# Shaping a minibinder for a bacterial MOSC domain

The starting design was a 67-residue helical minibinder that rested two of its helices against a bacterial MOSC domain-containing protein and trailed an acidic tail across the neighbouring surface.

Target: MAAKHLTTAELESGLPEIRQSPNNDGELQLISRRPAIGERDLIETGELDTTQGLVGDDWSTRGQHQTPPRDPKPDAQLTLMNARAAQLVSGSKERWALAGDQLYVDFDIGRDNLPIGSRVQIGDAIVEVTAEPHPGCKKFVERFGMDAMTFVNSEEGKQMCLRGINTKIVQSGAIRVGDKINKA

Starting design: QKLTNEERIELKKILIEFLMEMEEDGATKEEIFKVIKKIKEEIPDFPDLYYLLYHIFIEDDDDDDDN

Predicted starting complex, target first:
């Protein structure tokens, strides 16, 4: 089933809804693990670990596929994407995880609300926003279209972090879909 | 002389599509990088374009779904 890719105008019309995302007291709405390249495992309960990242995700091992092999990037340990942005670019919740992020959150993750170095508690875990860039990849274009790629990488899209943000886990803990997200 | 916001968006789309086609046709990262450098030289007042193209085609790992 082919998903319709939105035009720039249609995407821009969705910005007001995204801007209504909670700036605190938000919600974890989807957890996606990547057990291997191209694979997605949607889970209801997960473990965030300061060393392993999202347990069962390939973050700690995926550099082993590189030539030459590379160590995992500490500042790219765990990505968050705004759930309303994911819904807008993807059209349906079953397609959110095609973006490739691990956590989809109903929370304003933009630079004004969560500047680099900010911490948030998600369930029993705490994560810290890092400076690692997250502009997306060629597969994002294939999955959601060119207009979505330029939309999330517009000046406004970058300030709102519509593509998502990188974090590192600074306190290990269990997380569950439906957990509250609050600034720490 | 300054590009409008609409022109900037369109140029990003055209150049991303072009470079993706080059890769599909077998261009190496070195060849892609030379084209990106030429784009920077030809459109110096749009550095956001250069940094976006560089990240997507040079810095990003094709084997990584999430980068």
């Amino acid at each position: 089933m082919a998903a319709k890719h939105l035009t720039t105008a249609e995407l821009e019309s969705g910005l007001p809804e995204i801007r209504q995302s909670p700036n605190n007291d938000g919600e974890l709405q989807l957890i996606s693990r990547r057990p291997a390249i191209g694979e997605r495992d949607l889970i209801e309960t997960g473990e965030l670990d300061t060393t392993q990242g999202l347990v069962g995700d390939d973050w700690s091992t995926r550099g082993q596929h590189q030539t030459p092999p590379r160590d995992p990037k500490p500042d790219a340990q765990l990505t968050l994407m705004n759930a309303r942005a994911a819904q807008l670019v993807s059209g349906s919740k079953e397609r959110w995880a095609l973006a490739g992020d691990q956590l989809y959150v109903d929370f304003d993750i933009g630079r004004d609300n969560l500047p680099i170095g900010s911490r948030v508690q998600i369930g029993d875990a705490i994560v810290e926003v890092t400076a690692e860039p997250h502009p997306g990849c060629k597969k994002f274009v294939e999955r959601f279209g060119m207009d979505a790629m330029t939309f999330v990488n517009s000046e406004e899209g970058k300030q709102m972090c519509l593509r998502g943000i990188n974090t590192k886990i600074v306190q290990s803990g269990a997380i569950r879909v439906g957990d509250k997200i609050n600034k720490a | 002389q300054k590009l409008t916001n609409e022109e900037r968006i369109e140029l990003k789309k055209i150049l991303i599509e072009f470079l993706m086609e080059m890769e599909e046709d077998g261009a190496t990262k070195e060849e892609i990088f030379k084209v990106i450098k030429k784009i920077k030289e030809e459109i110096p007042d749009f550095p956001d374009l250069y940094y976006l193209l560089y990240h997507i085609f040079i810095e990003d790992d094709d084997d990584d779904d999430d980068n």

Helix 1 lay along the target's Lys138, Val141, Met146 and Thr150, while helix 3 met Pro135, Lys138, Met149 and Asn153. The tail's aspartates paired with target arginines. All structures and outcomes here were computed, and none has been tested experimentally.

## The tail and the helices around Lys138

The first design made the substitution D65K. Binder Asp65 had formed a salt bridge with target Arg143 and a hydrogen bond to the Gly38 backbone. I'd call D65K neutral for predicted binding, and it was not kept. Lys65 sat near the like-charged target Lys73, and binder Asp66 lost its pairing with Arg40. New links from binder Asp63 to Lys139 and Asp64 to Arg62 may have compensated.

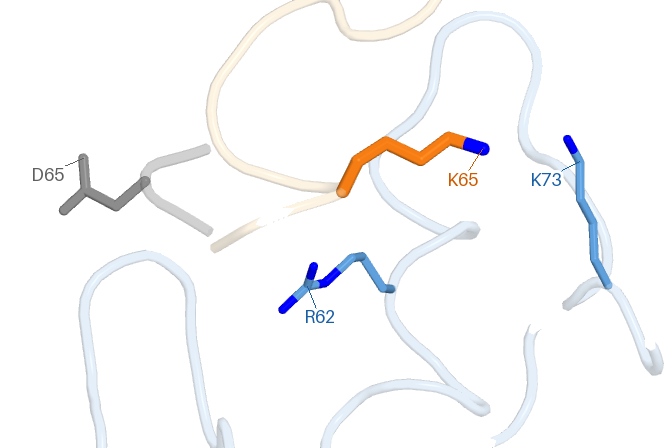
D65K near target Arg62 and Lys73, with the old binder overlaid on the new pose; old side chains are gray, new ones orange and target residues blue. In every panel, a dashed line is a polar contact in that particular model; a bond that most other predictions lack is treated as absent in the text.

Next came M20V/D60N. Binder Met20 had rested against target Lys138 and Val141, while Asp60 grazed Gly136 and Cys137. For this variant, modelled binding probably deteriorated. The model could not place the binder reliably, so there were no new contacts to read. Valine is shorter than methionine and less suited to helices, though D60N could also have been responsible.

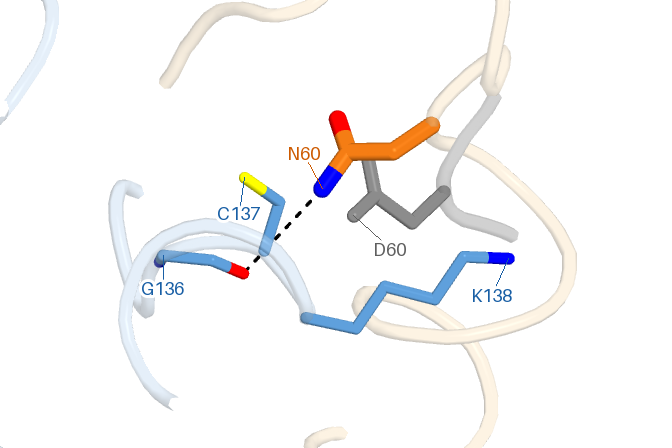
D60N beside target Gly136, Cys137 and Lys138.

In R8K/I56M, binder Arg8 had no lasting contact, and Ile56 lay against target Lys138 and Met149. Against the starting design, the pair likely won on predicted binding, and it became the best design so far. Lys8 formed a salt bridge with target Glu155, and Met56 kept the isoleucine's partners. Either the new charge pair or a better fit from flexible methionine could explain the gain.

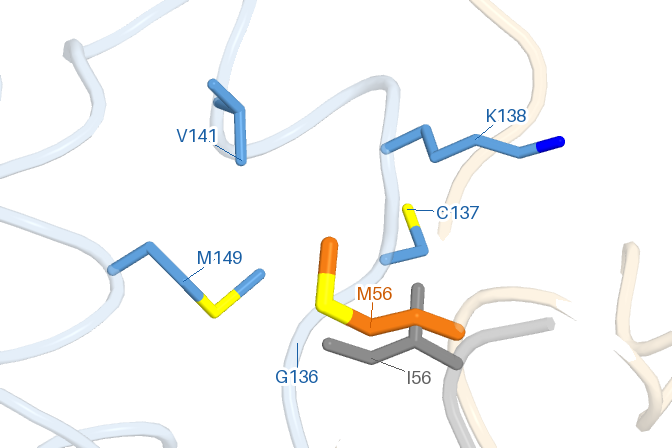
I56M among target Cys137, Lys138, Val141 and Met149.

E17G/F57R replaced binder Glu17, which brushed target Met146, and Phe57, which leaned on Lys138. At a quick pass, it seemed to hurt predicted binding badly. No trustworthy placement emerged. Arginine would bring positive charge up to Lys138, and glycine can loosen a helix, so either may have done the damage.

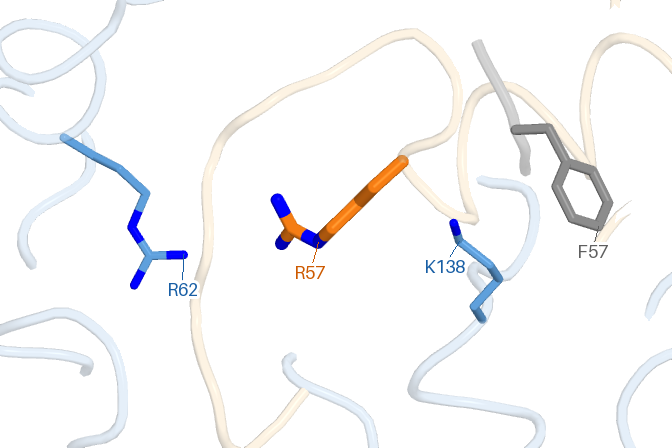
F57R with target Arg62 and Lys138, the variant overlaid on the earlier pose.

## The tail and its helical neighbours

D63E/D66E lengthened two binder acids: Asp63, which had no regular partner, and Asp66, which paired with target Arg40. I'd call it neutral for computed binding, and it was set aside. Glu63 skimmed Ile37 and Lys139, while Glu66 met His134 and Gly136 and hydrogen-bonded to the Cys137 backbone. Binder Asp64 took over Arg40, suggesting that the tail simply traded partners.

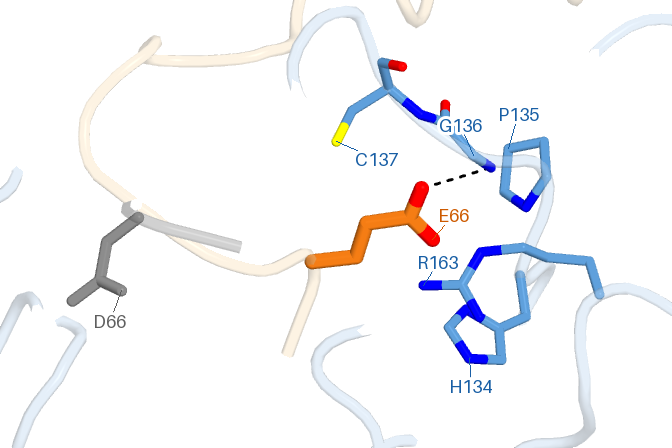
D66E near target His134, Gly136 and Cys137, with the old binder overlaid on the new pose.

E23D/L52I/D64L/D66E reached across the interface. Binder Glu23 had both lain against target Lys138 and paired with its charge, Leu52 touched Asn153, Asp64 grazed Arg62, and Asp66 paired with Arg40. For this variant, predicted binding probably weakened. The shorter Asp23 kept the salt bridge but lost the snug contact. Ile52 still met Asn153, Leu64 lay against Arg62, and Glu66 moved to Lys139. Binder Lys13 also lost its hydrogen bond to target Thr8. Several small losses may have added up.

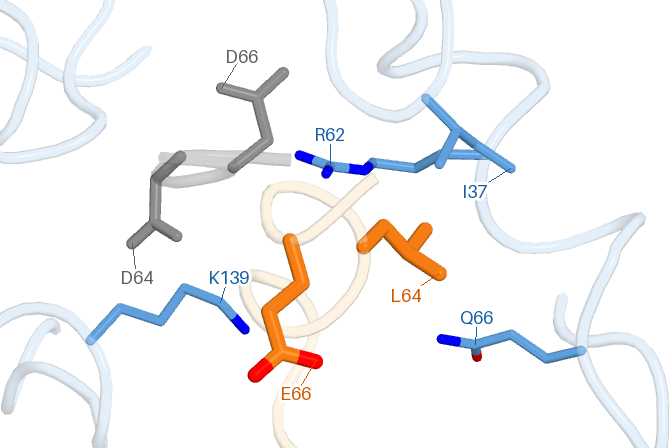
D66E and D64L near target Ile37, Arg62 and Lys139, with the old binder overlaid on the new pose.

M56K/D66S changed binder Met56, seated against target Lys138 and Met149, and Asp66, the partner of Arg40. Against the best design so far, it likely lost on predicted binding, and by a wide margin. The model found no convincing arrangement. A lysine in a greasy site beside another lysine is a plausible cause, although the tail also gave up an acid.

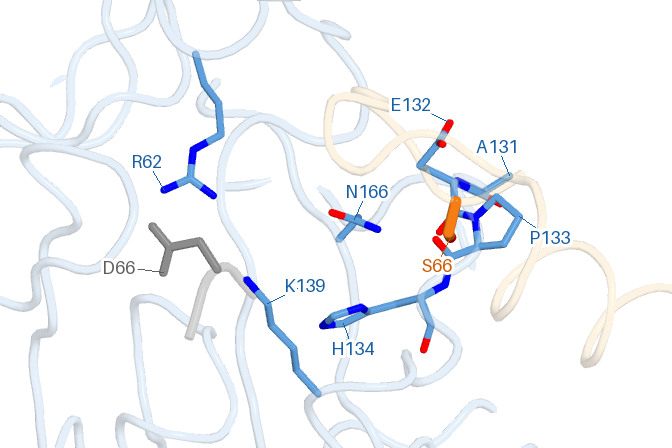
D66S near target Arg62, His134 and Lys139, the variant overlaid on the earlier pose.

With I9L/D63Q, binder Ile9 had only skimmed target Thr8 and Thr150, and Asp63 had no settled contact. On a quick pass, the pair seemed binding-neutral in the model and was dropped. Leu9 settled against Thr150, Gln63 made a backbone hydrogen bond to Lys139, and binder Leu52 reached Pro135. These gains were perhaps offset as binder Lys12 approached target Lys158 and Lys13 lost its bond to Thr8.

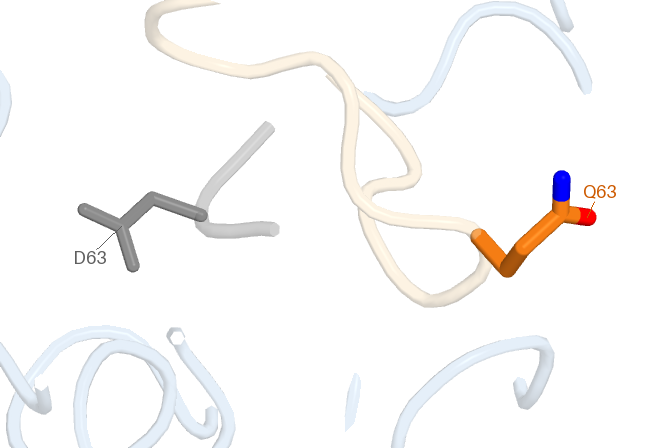
D63Q, with the old binder overlaid on the new pose and no target residue close enough to draw.

## The middle of helix 1

L15G removed a binder side chain that made no consistent contact with the target. I'd call it a winner for predicted binding, and it was carried forward. Gly15 found no partner either, while binder Lys12 drew near target Lys158 and Lys13 lost its bond to Thr8. The contacts did not explain the gain.

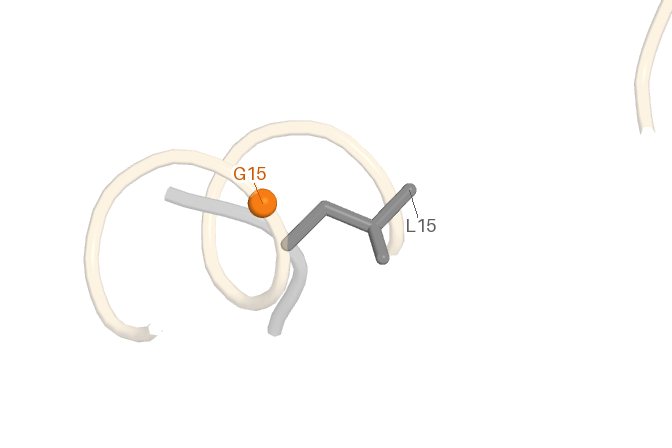
L15G, with no target residue close enough to draw.

K12M followed. Binder Lys12 had hydrogen-bonded to the backbone of target Asn153 while sitting close to the positive Lys158. For the K12M variant, predicted binding probably improved, making it the best design so far. Met12 lay against Thr150 and Asn153. Methionine offers similar reach without a charge, so it likely relieved repulsion while covering that surface.

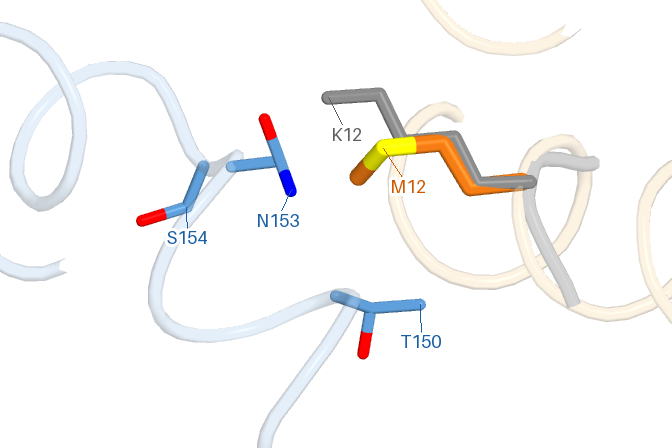
K12M beside target Thr150, Asn153 and Ser154.

## The loop after helix 3

In I9V/D60H/D61P/D63G, binder Ile9 had brushed target Thr150, Asp61 had paired with Arg70, and Asp60 and Asp63 lacked stable partners. Against the best design so far, the set likely won on computed binding, and all four substitutions were kept. Val9 met Thr150, and His60 lay against Arg70 and Cys137. Pro61 touched Gln66 and made a backbone hydrogen bond to Lys138, while Gly63 bonded backbone to backbone with Lys139.

Elsewhere, binder Asn5 reached Glu155, Glu17 closed on Met146, Leu52 moved from Asn153 to Pro135, and Asp66 left Arg40. Rigid proline and flexible glycine may have helped the loop follow the target, but no single substitution could be credited.

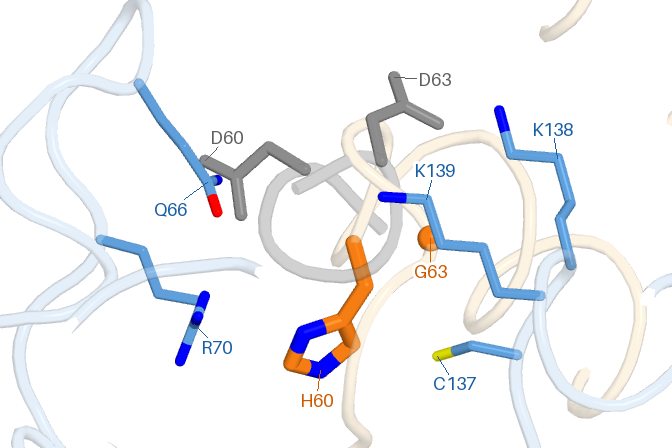
D60H and D63G near target Arg70, Cys137 and Lys139.

P61L/D65K/D66E/N67Y altered that loop and the tail. Binder Pro61 had contacted target Gln66 and Lys138, and Asp65 now paired with Arg34, Arg40 and Arg62. Asp66 bonded to His134, Gly136, Cys137 and Arg163, and Asn67 to Arg34, Ala76 and Gln102. At a quick pass, the set seemed to hurt modelled binding, and the binder shifted position. Leu61 lost touch and Lys65 only grazed Arg34. Glu66 held Arg163 but lost the hydrogen bonds, while Tyr67 found new partners including Asp58 and Arg62. D65K had been tolerated earlier, but reversing that charge plausibly cost more once it sat among arginines.

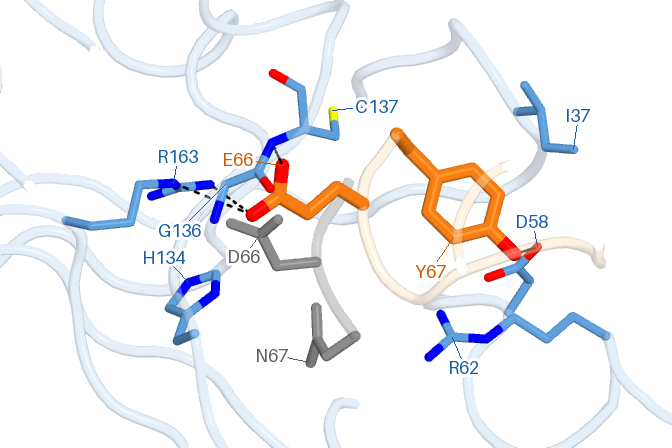
N67Y and D66E near target Asp58, Arg62, Cys137 and Arg163, with the old binder overlaid on the new pose.

## The helical face

E6K/M20L changed binder Glu6, which had no persistent contact, and Met20, which touched target Lys138 and Val141. I'd call it neutral for predicted binding, and it was not adopted. Lys6 stayed unengaged, Leu20 retained only Lys138, and binder Asp64 lost a salt bridge to Lys139. Leucine apparently supplied enough nonpolar bulk, where valine may not have.

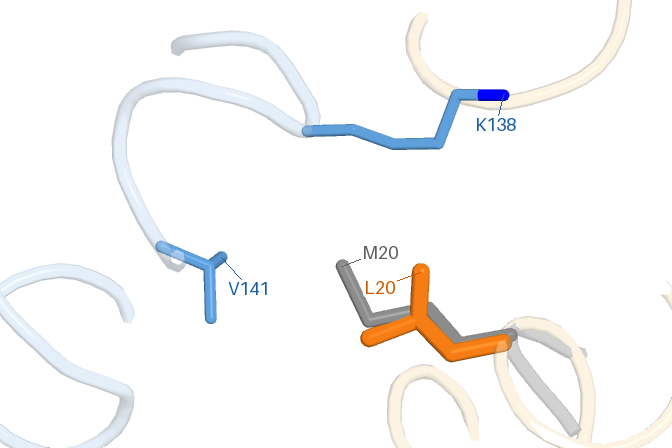
M20L beside target Lys138 and Val141.

L52F/F57Y enlarged binder Leu52, which rested on target Pro135, and Phe57, which rested on Lys138. For this variant, predicted binding probably deteriorated sharply. Phe52 touched Pro135, Met149 and Asn153, and Tyr57 stayed on Lys138, but binder Glu17 and Met20 lost their contacts. The added bulk on helix 3 may have pried helix 1 away.

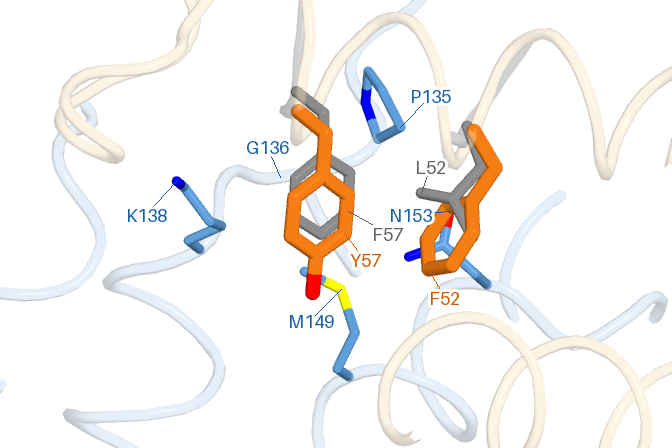
L52F and F57Y near target Pro135, Lys138, Met149 and Asn153.

E17Q removed the charge from binder Glu17, which lay against target Met146. Against the best design so far, it likely tied on predicted binding and was left out. Gln17 touched Met146 only lightly, suggesting that neither the charge nor close contact mattered much here.

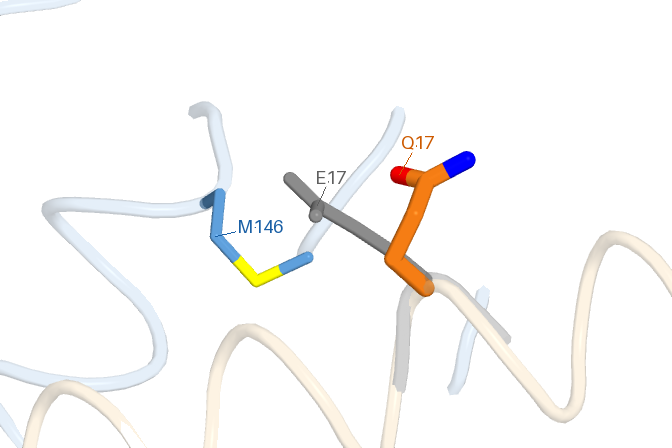
E17Q beside target Met146.

N5P replaced binder Asn5, which touched target Glu155. On a quick pass, it seemed binding-neutral in the prediction and was not kept. Pro5 had no lasting partner, so this contact at the edge of the interface was probably dispensable.

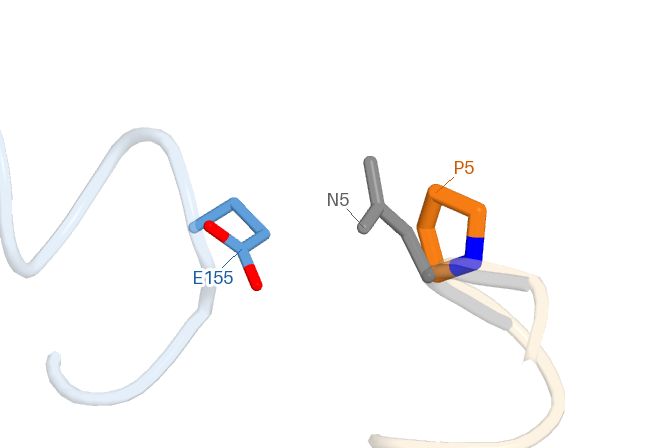
N5P near target Glu155.

## What this target wants

The overall best design carried R8K, I9V, K12M, L15G, I56M, D60H, D61P and D63G. Its predicted binding was far better than the starting design's, and the model was confident in its interface.

Final design: QKLTNEEKVELMKIGIEFLMEMEEDGATKEEIFKVIKKIKEEIPDFPDLYYLLYHMFIEHPDGDDDN

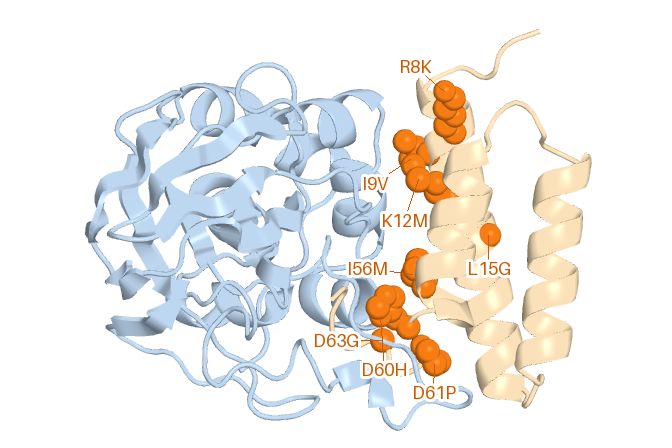
The final complex, with the target pale blue, the binder pale orange and side chains that differ from the start as orange spheres.

The predictions favored a largely nonpolar helical face. Binder Val9, Met12 and Ile16 covered the stretch around target Met146, Thr150 and Asn153, and Leu52 and His55 met Pro135. Met20 (or leucine), Met56 and Phe57 surrounded Lys138. Charge pairs bordered this face: binder Lys13 with Asp147, Glu23 with Lys138, and Asp48 with Lys158. Positions 5, 6 and 17 tolerated the changes made in the later designs.

Beyond the helices, the predictions favored a His60, Pro61 and Gly63 loop leading into acids at positions 64 to 66, which faced target Arg34, Arg40, Arg62, Arg143 and Arg163. They argued against positive charge at binder position 12, near Lys158. More tentatively, because these substitutions came in groups, they also argued against positive charge at 56, 57 or a well-seated 65, a small residue at 20, and extra bulk at 52 and 57 together.